# Shaping a minibinder for a TRAM domain

The surface in question is a patch of beta strands and neighbouring loops, where exposed hydrophobic side chains sit among charged and polar ones. It belongs to the TRAM domain of tRNA-2-methylthio-N(6)-dimethylallyladenosine synthase from Clostridioides difficile.

Target sequence: EINDGYKDRIVEVLVEGRSKNNENKFAGRTRQNKLVNFEGGNDDLIGKLVMVKITEPRTFSLNGILVN

Starting binder, a 93-residue helical design: SEAERQRLIAYLKREIRDLKASLPVTIKDAKAVYKALMAVAAKVPEAAKKGGGKTPDAKLYEKLKDDLQDGIDVANFKIDVIKRLTPLLAANQ

Computed backbone of the complex, before any changes:
Amino acid sequence: EINDGYKDRIVEVLVEGRSKNNENKFAGRTRQNKLVNFEGGNDDLIGKLVMVKITEPRTFSLNGILVN
Amino acid sequence: SEAERQRLIAYLKREIRDLKASLPVTIKDAKAVYKALMAVAAKVPEAAKKGGGKTPDAKLYEKLKDDLQDGIDVANFKIDVIKRLTPLLAANQ
Repeated sequence: EINDGYKDRIVEVLVEGRSKNNENKFAGRTRQNKLVNFEGGNDDLIGKLVMVKITEPRTFSLNGILVN
Repeated sequence: SEAERQRLIAYLKREIRDLKASLPVTIKDAKAVYKALMAVAAKVPEAAKKGGGKTPDAKLYEKLKDDLQDGIDVANFKIDVIKRLTPLLAANQ
């Protein structure tokens, strides 16, 4: 999959809200309009740019963990 | 300031345009996954459809089911962002 090349990469994500499927995760998009779901966030990040390490590329989206 | 407002307007217009352009593609791709899922589902015993099936068809069924959910979630996320940004643009114009 094209998204498989993202594994272990750190990407910049504009945080847009909580994940609909997991209230403990947050969701946003990269500059390339890739959807990223990530752990480690909080509501104060909504509307801000954060760095996310991609741990699991998926067919339509990316999963990752917030990088401090 | 008026400069900040104009930058916000430009940002919102671009984001809404890009989301609206990408959403039909996401939906089309998810529909293709759905069609593939239904085709393989005919080959998979009902018990194996709950997970844990070991045949290649059962494993493909599980992958496509996951892919379909991924695509649906992405499409819904894009719809939600469009719904949120559209009134913000209107309020600033």

All structures and binding effects here are computed, and none is measured. Each round makes substitutions in the reference, the best design so far. The first reference is the starting binder, which has no reliably modelled position on the target.

## Helices 1 and 3

Round 1: is the A42->P variant a tighter or a looser binder? Prediction: neither; it about matches the reference, which stays. Proline usually disturbs a helix, but here in helix 1 it makes no lasting target contact, and there is no settled interface to disrupt.

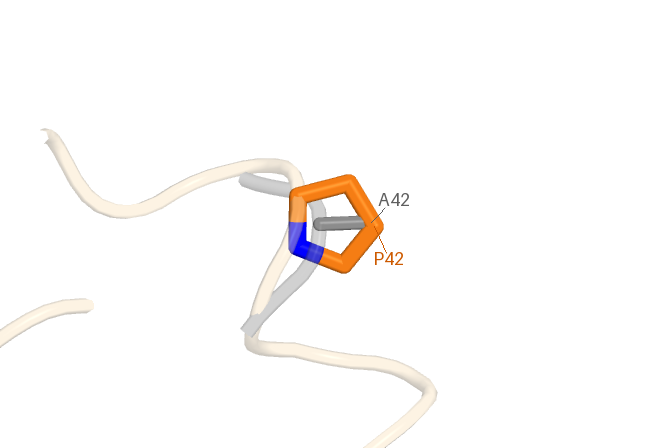
A42->P, with no target residue near enough to draw; close-ups show old side chains in gray, new ones in orange and target residues in blue. Each close-up shows one of several predicted models, with close polar atoms joined by dashes; the text goes by what most predictions agree on, which may be fewer bonds.

Round 2: is A30->Y/V74->T/K83->Q a gain-of-affinity combination? Prediction: yes, by a large margin, and it becomes the reference. The binder now has a defined pose. Y30 in helix 1 rests against target F60, T74 in helix 3 meets target L35 and F60, and Q83 has no consistent partner. Covering exposed hydrophobic groups plausibly helps, though this round cannot divide the credit.

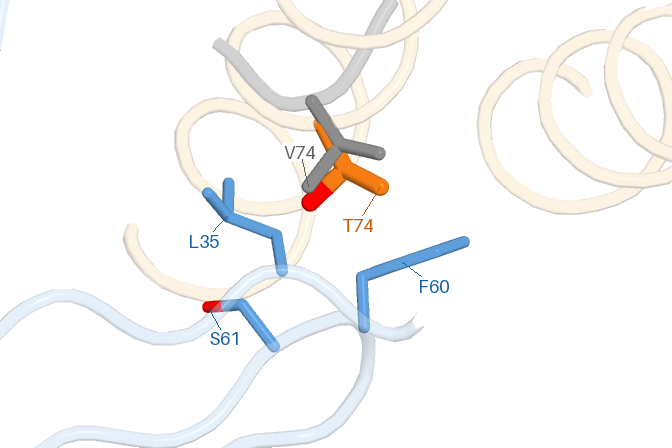
V74->T with target L35, F60 and S61.

Round 3: does Y11->R/K78->V lose or gain affinity? Prediction: it loses a great deal, along with a reliable pose. Binder Y11 only grazes target L14, and K78 has no regular target contact, so the interface offers little explanation.

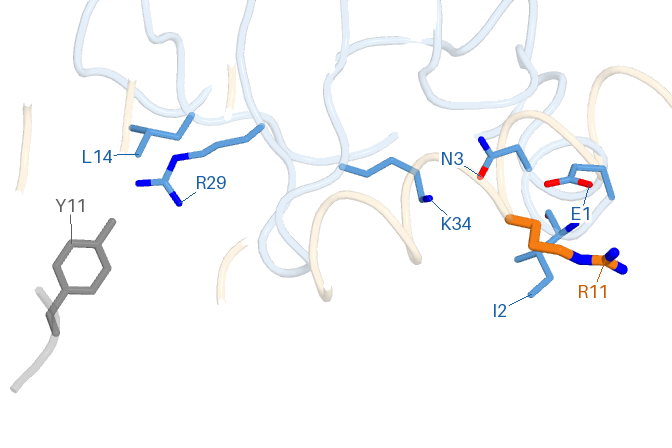
Y11->R with target residues including L14, R29 and K34.

## Helix 3 and the target's strands

Round 4: is V81->F an improvement or a regression in binding? Prediction: a large regression. Binder V81 lies against target E16. Phenylalanine reaches R29 as well, but binder F77, one turn away, loses contact with target G28. The bulkier ring may keep its neighbour from seating properly.

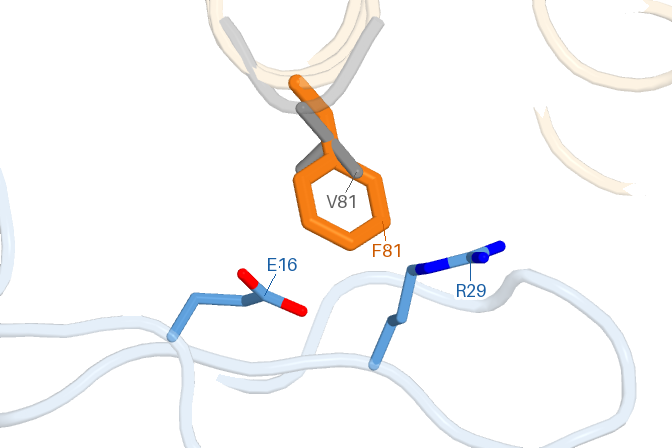
V81->F with target E16 and R29.

Round 5: does L88->E make a tighter or a looser binder? Prediction: tighter, and it becomes the reference. Neither side chain has a steady hold on the target from this spot late in helix 3, so direct contacts do not explain the gain.

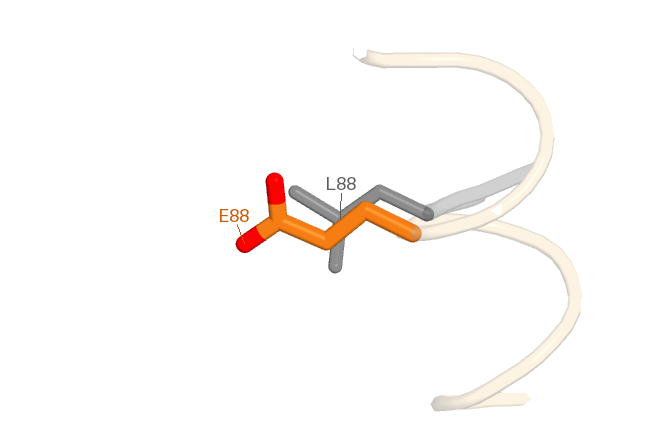
L88->E, with no target residue near enough to draw.

Round 6: does D18->T/V33->Y/V81->H raise affinity? Prediction: no, it sharply reduces it, and the pose becomes uncertain. In the reference, D18 brushes target N33, V33 sits against F60, and V81 touches E16 and R29. Swapping both valines for rings could crowd the interface, though no single substitution can be blamed.

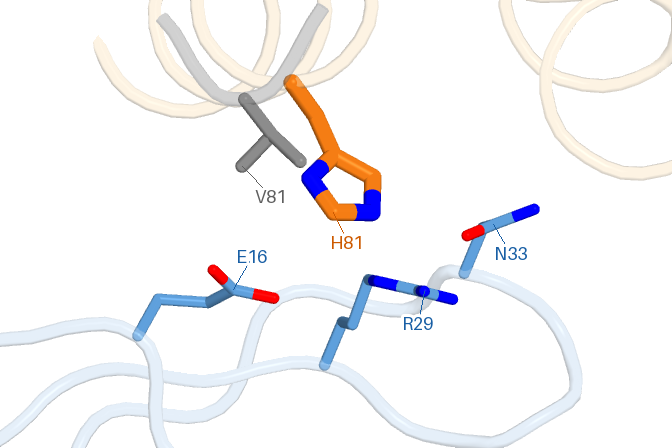
V81->H with target E16, R29 and N33.

Round 7: is affinity lost or gained with D66->Y/T74->Y/F77->V? Prediction: much is lost, and no dependable pose remains. Binder D66 gives up a salt bridge to target R58, and the small T74 beside F60 becomes bulky. Binder F77 spreads across target E16, A27, G28, R29 and L35, a stretch that valine is probably too short to cover.

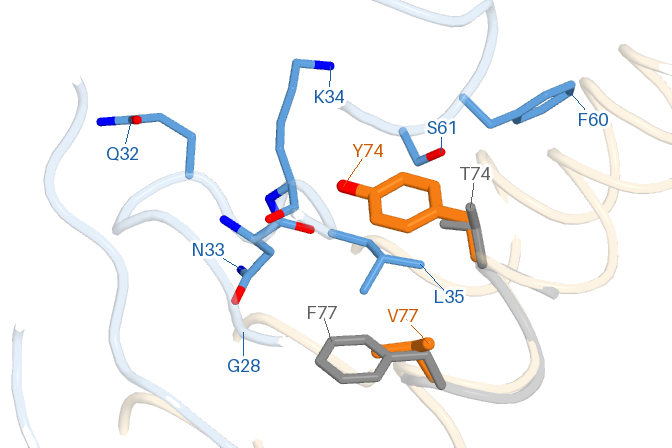
F77->V and T74->Y with target residues including G28, L35 and F60.

## Target F60 and the strands beside it

Round 8: is Y30->A a step forward or back for binding? Prediction: a long step back. Alanine still touches target F60, but a methyl group offers far less surface than an aromatic ring. This lone reversal suggests that binder Y30 matters to the gain in round 2.

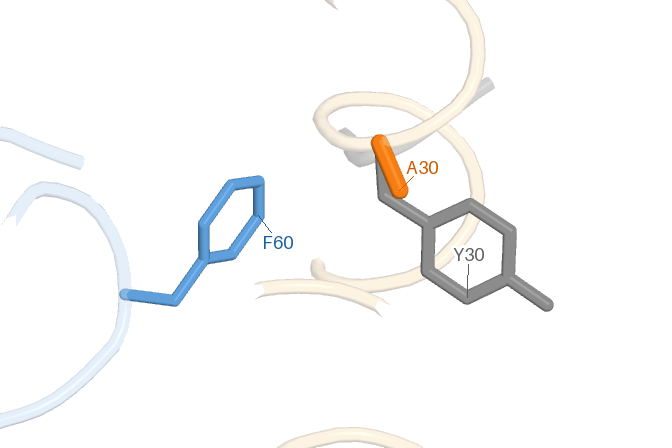
Y30->A with target F60.

Round 9: is the D18->S/K63->R/F77->M variant tighter or looser? Prediction: far looser, with no settled pose. Binder D18 and K63 only skim target N33 and T59, respectively. Methionine keeps position 77 hydrophobic but lacks the flat ring that lies across the strands, which is one possible cause among the three changes.

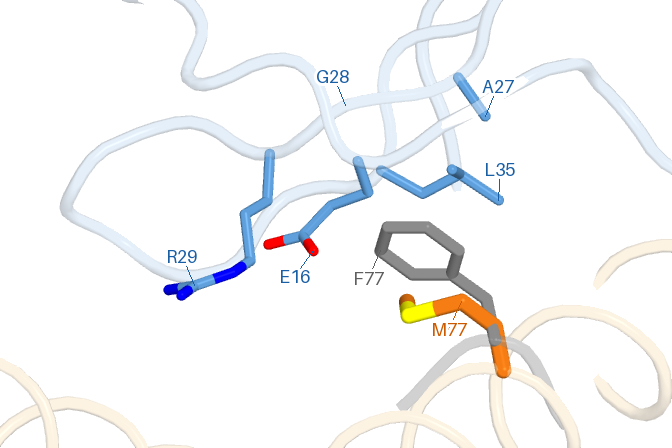
F77->M with target E16, A27, G28, R29 and L35.

Round 10: does K63->P/F77->M/R84->H improve affinity? Prediction: no, it falls steeply. The binder shifts: M77 meets target R29 and N33, P63 makes a backbone hydrogen bond with R58, and H84 lacks the salt bridge from R84 to target E16. New contacts form with target N21 and R58, but binder E15, L19 and D67 let go of R29, N33 and T59, respectively.

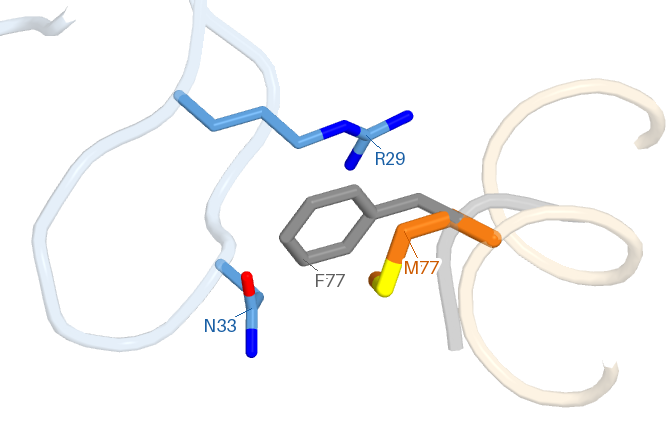
F77->M with target R29 and N33.

## Around the target's R58 to S61 loop

Round 11: does K59->L lose or gain affinity? Prediction: it loses affinity, though less severely than the variant in round 10. Binder position 59, in helix 3, has no persistent target contact with either side chain, leaving the cause unclear.

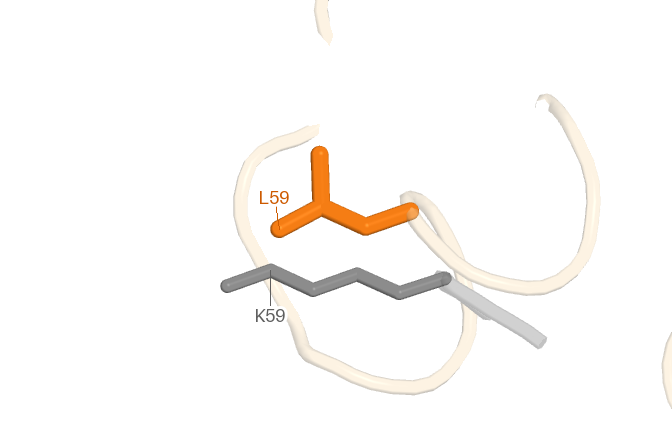
K59->L, with no target residue near enough to draw.

Round 12: is D70->E/D80->H an improvement or a regression? Prediction: a large regression, without a trustworthy pose. Binder D70 rests against target R58 and F60, forms a salt bridge with R58, and hydrogen bonds to the S61 side chain and the backbone of T59, F60 and S61. Glutamate keeps the charge but may be too long for this arrangement. Binder D80 also surrenders its salt bridge to target K20.

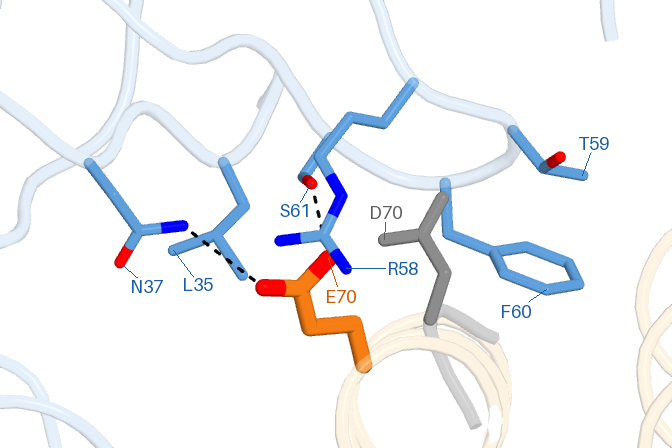
D70->E with target residues including R58, T59, F60 and S61.

Round 13: does Y30->F/F77->A tighten or loosen binding? Prediction: it loosens it greatly. Binder F30 still meets target F60, while A77 only glances off R29 and N33. The pose moves, and binder E15, L19 and D67 again lose their partners. The missing ring at 77 is the likelier cause, but the loss of the tyrosine hydroxyl is not tested alone.

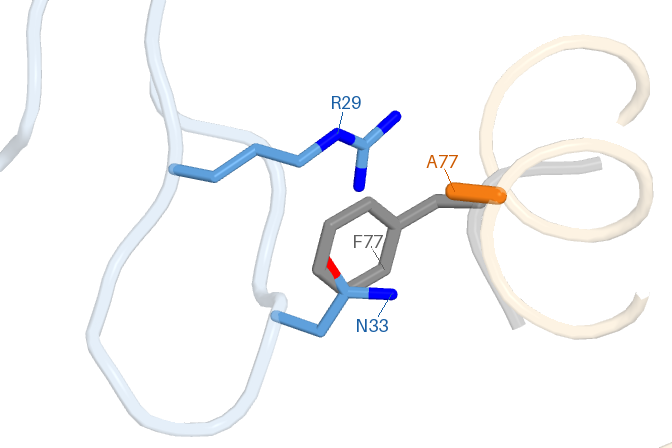
F77->A with target R29 and N33.

Round 14: is K63->R a gain-of-affinity substitution? Prediction: no, affinity drops sharply. Binder K63 just reaches target T59, whereas arginine presses against the like-charged R58. The binder slides, breaking contacts from its helix 1 to target R29, N33 and F60. Repulsion may contribute, but the proline variant in round 10 shifts similarly, so charge may not be the whole story.

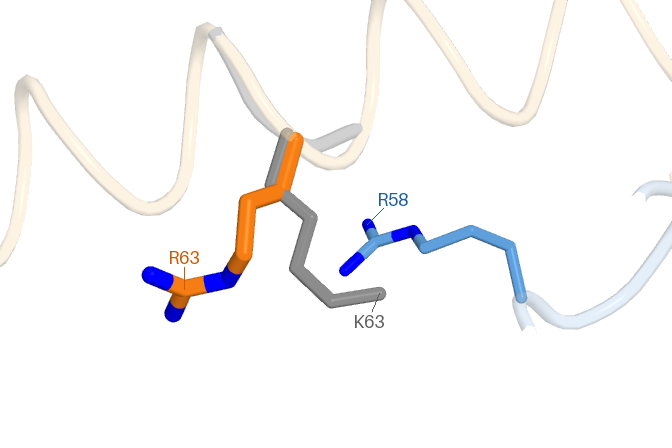
K63->R with target R58.

Round 15: is affinity gained or lost with T26->L/D70->Q? Prediction: it is heavily lost, and the binder cannot be placed reliably. Leucine enlarges binder T26, which lies against target F60. Glutamine at 70 can still hydrogen bond, but it is longer than aspartate and has no charge to pair with target R58.

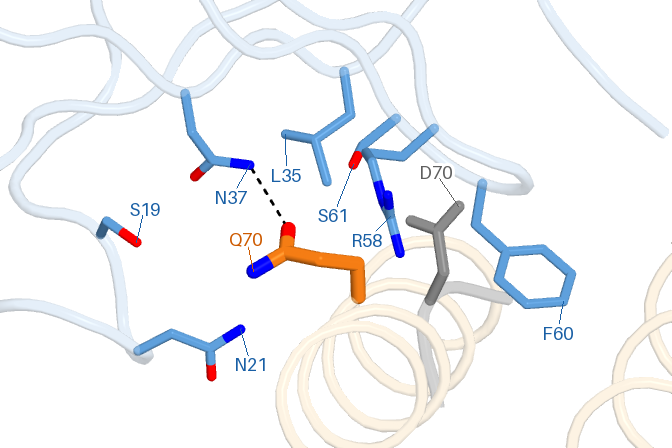
D70->Q with target residues including R58, F60 and S61.

Round 16: is D70->T better or worse for binding? Prediction: far worse, with no stable placement. Changing this position alone is enough to undo the modelled complex. A hydroxyl apparently cannot replace a carboxylate that both accepts hydrogen bonds from the target loop and pairs with R58.

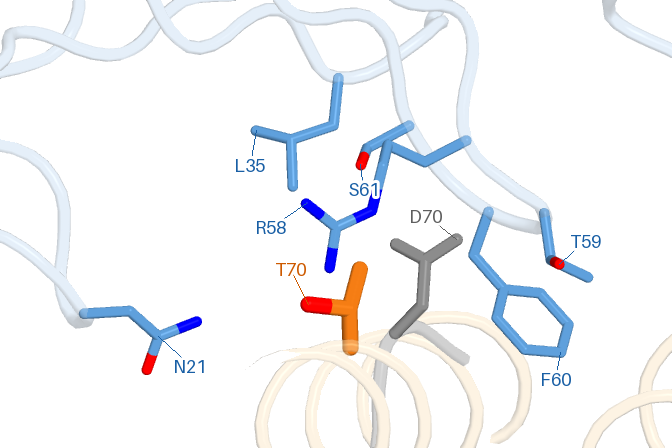
D70->T with target residues including R58, T59, F60 and S61.

## The margins of the interface and the loop

Round 17: is the V25->T/P87->A variant tighter or looser? Prediction: tighter, and it becomes the reference. Neither position holds a target contact before or after. Removing proline could steady the end of helix 3, but that is an inference, and the two substitutions are not tested separately.

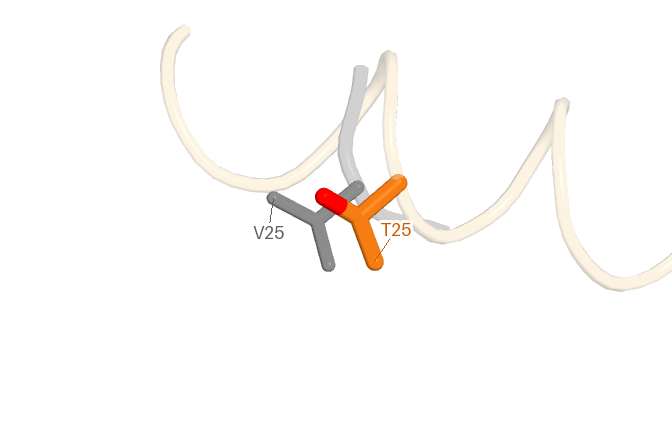
V25->T, with no target residue near enough to draw.

Round 18: does D67->H/R84->G increase affinity? Prediction: no, it is greatly reduced, and the pose is unresolved. Binder D67 sits against target T59 and hydrogen bonds to it, while R84 pairs with target E16. Changing both probably loosens helix 3 at opposite ends of its contact surface.

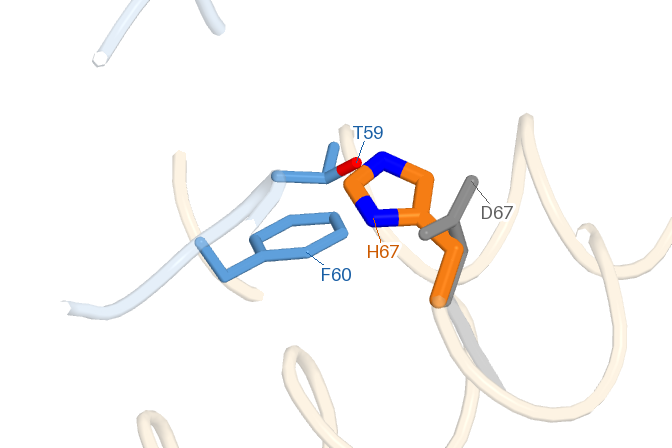
D67->H with target T59 and F60.

Round 19: does D70->A/R84->Y lose or gain affinity? Prediction: it loses heavily, leaving no credible pose. Alanine at 70 has no polar side chain for the target loop, and tyrosine at 84 cannot form a salt bridge with target E16.

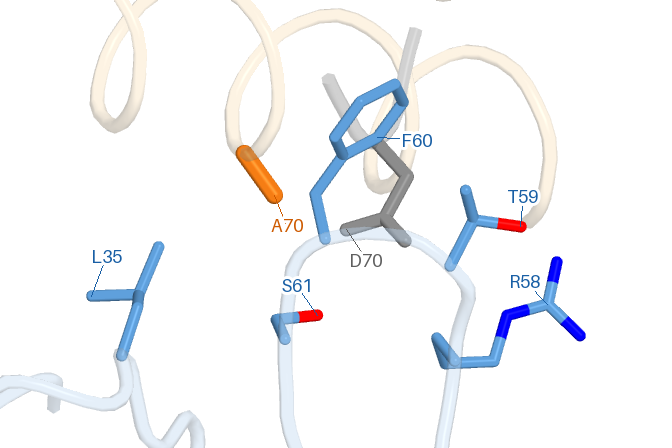
D70->A with target L35, R58, T59, F60 and S61.

## What this target wants from a binder

The best design is the reference from round 17, predicted to bind far better than the start and with a confidently modelled interface. It carries V25->T/A30->Y/V74->T/K83->Q/P87->A/L88->E.

Final sequence: SEAERQRLIAYLKREIRDLKASLPTTIKDYKAVYKALMAVAAKVPEAAKKGGGKTPDAKLYEKLKDDLQDGIDTANFKIDVIQRLTAELAANQ

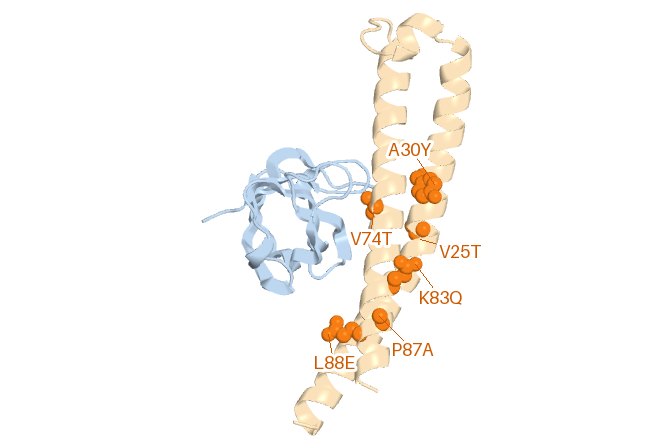
The final complex, with the target in pale blue, the binder in pale orange and side chains that differ from the start as orange spheres.

The predictions favor a short, acidic side chain at binder position 70, set into the target's R58 to S61 loop. They also favor hydrophobic cover for target F60, supplied by the aromatic Y30 together with V33 and the small T74. Across the strands they favor the ring of binder F77, although it is never changed alone, with a compact valine beside it at 81.

Polar pairs surround these contacts in the model. Binder E15 meets target R29, D66 meets R58, D67 meets T59, D73 meets N21, D80 meets K20 and R84 meets E16. None is tested individually, but the predictions favor keeping this charge pattern.

The computed results argue against replacing binder D70, shrinking Y30 or F77, putting a ring at 81, or placing arginine at 63 beside target R58. Positions away from the target deserve attention too, since substitutions there bring two of the predicted gains and one of the losses.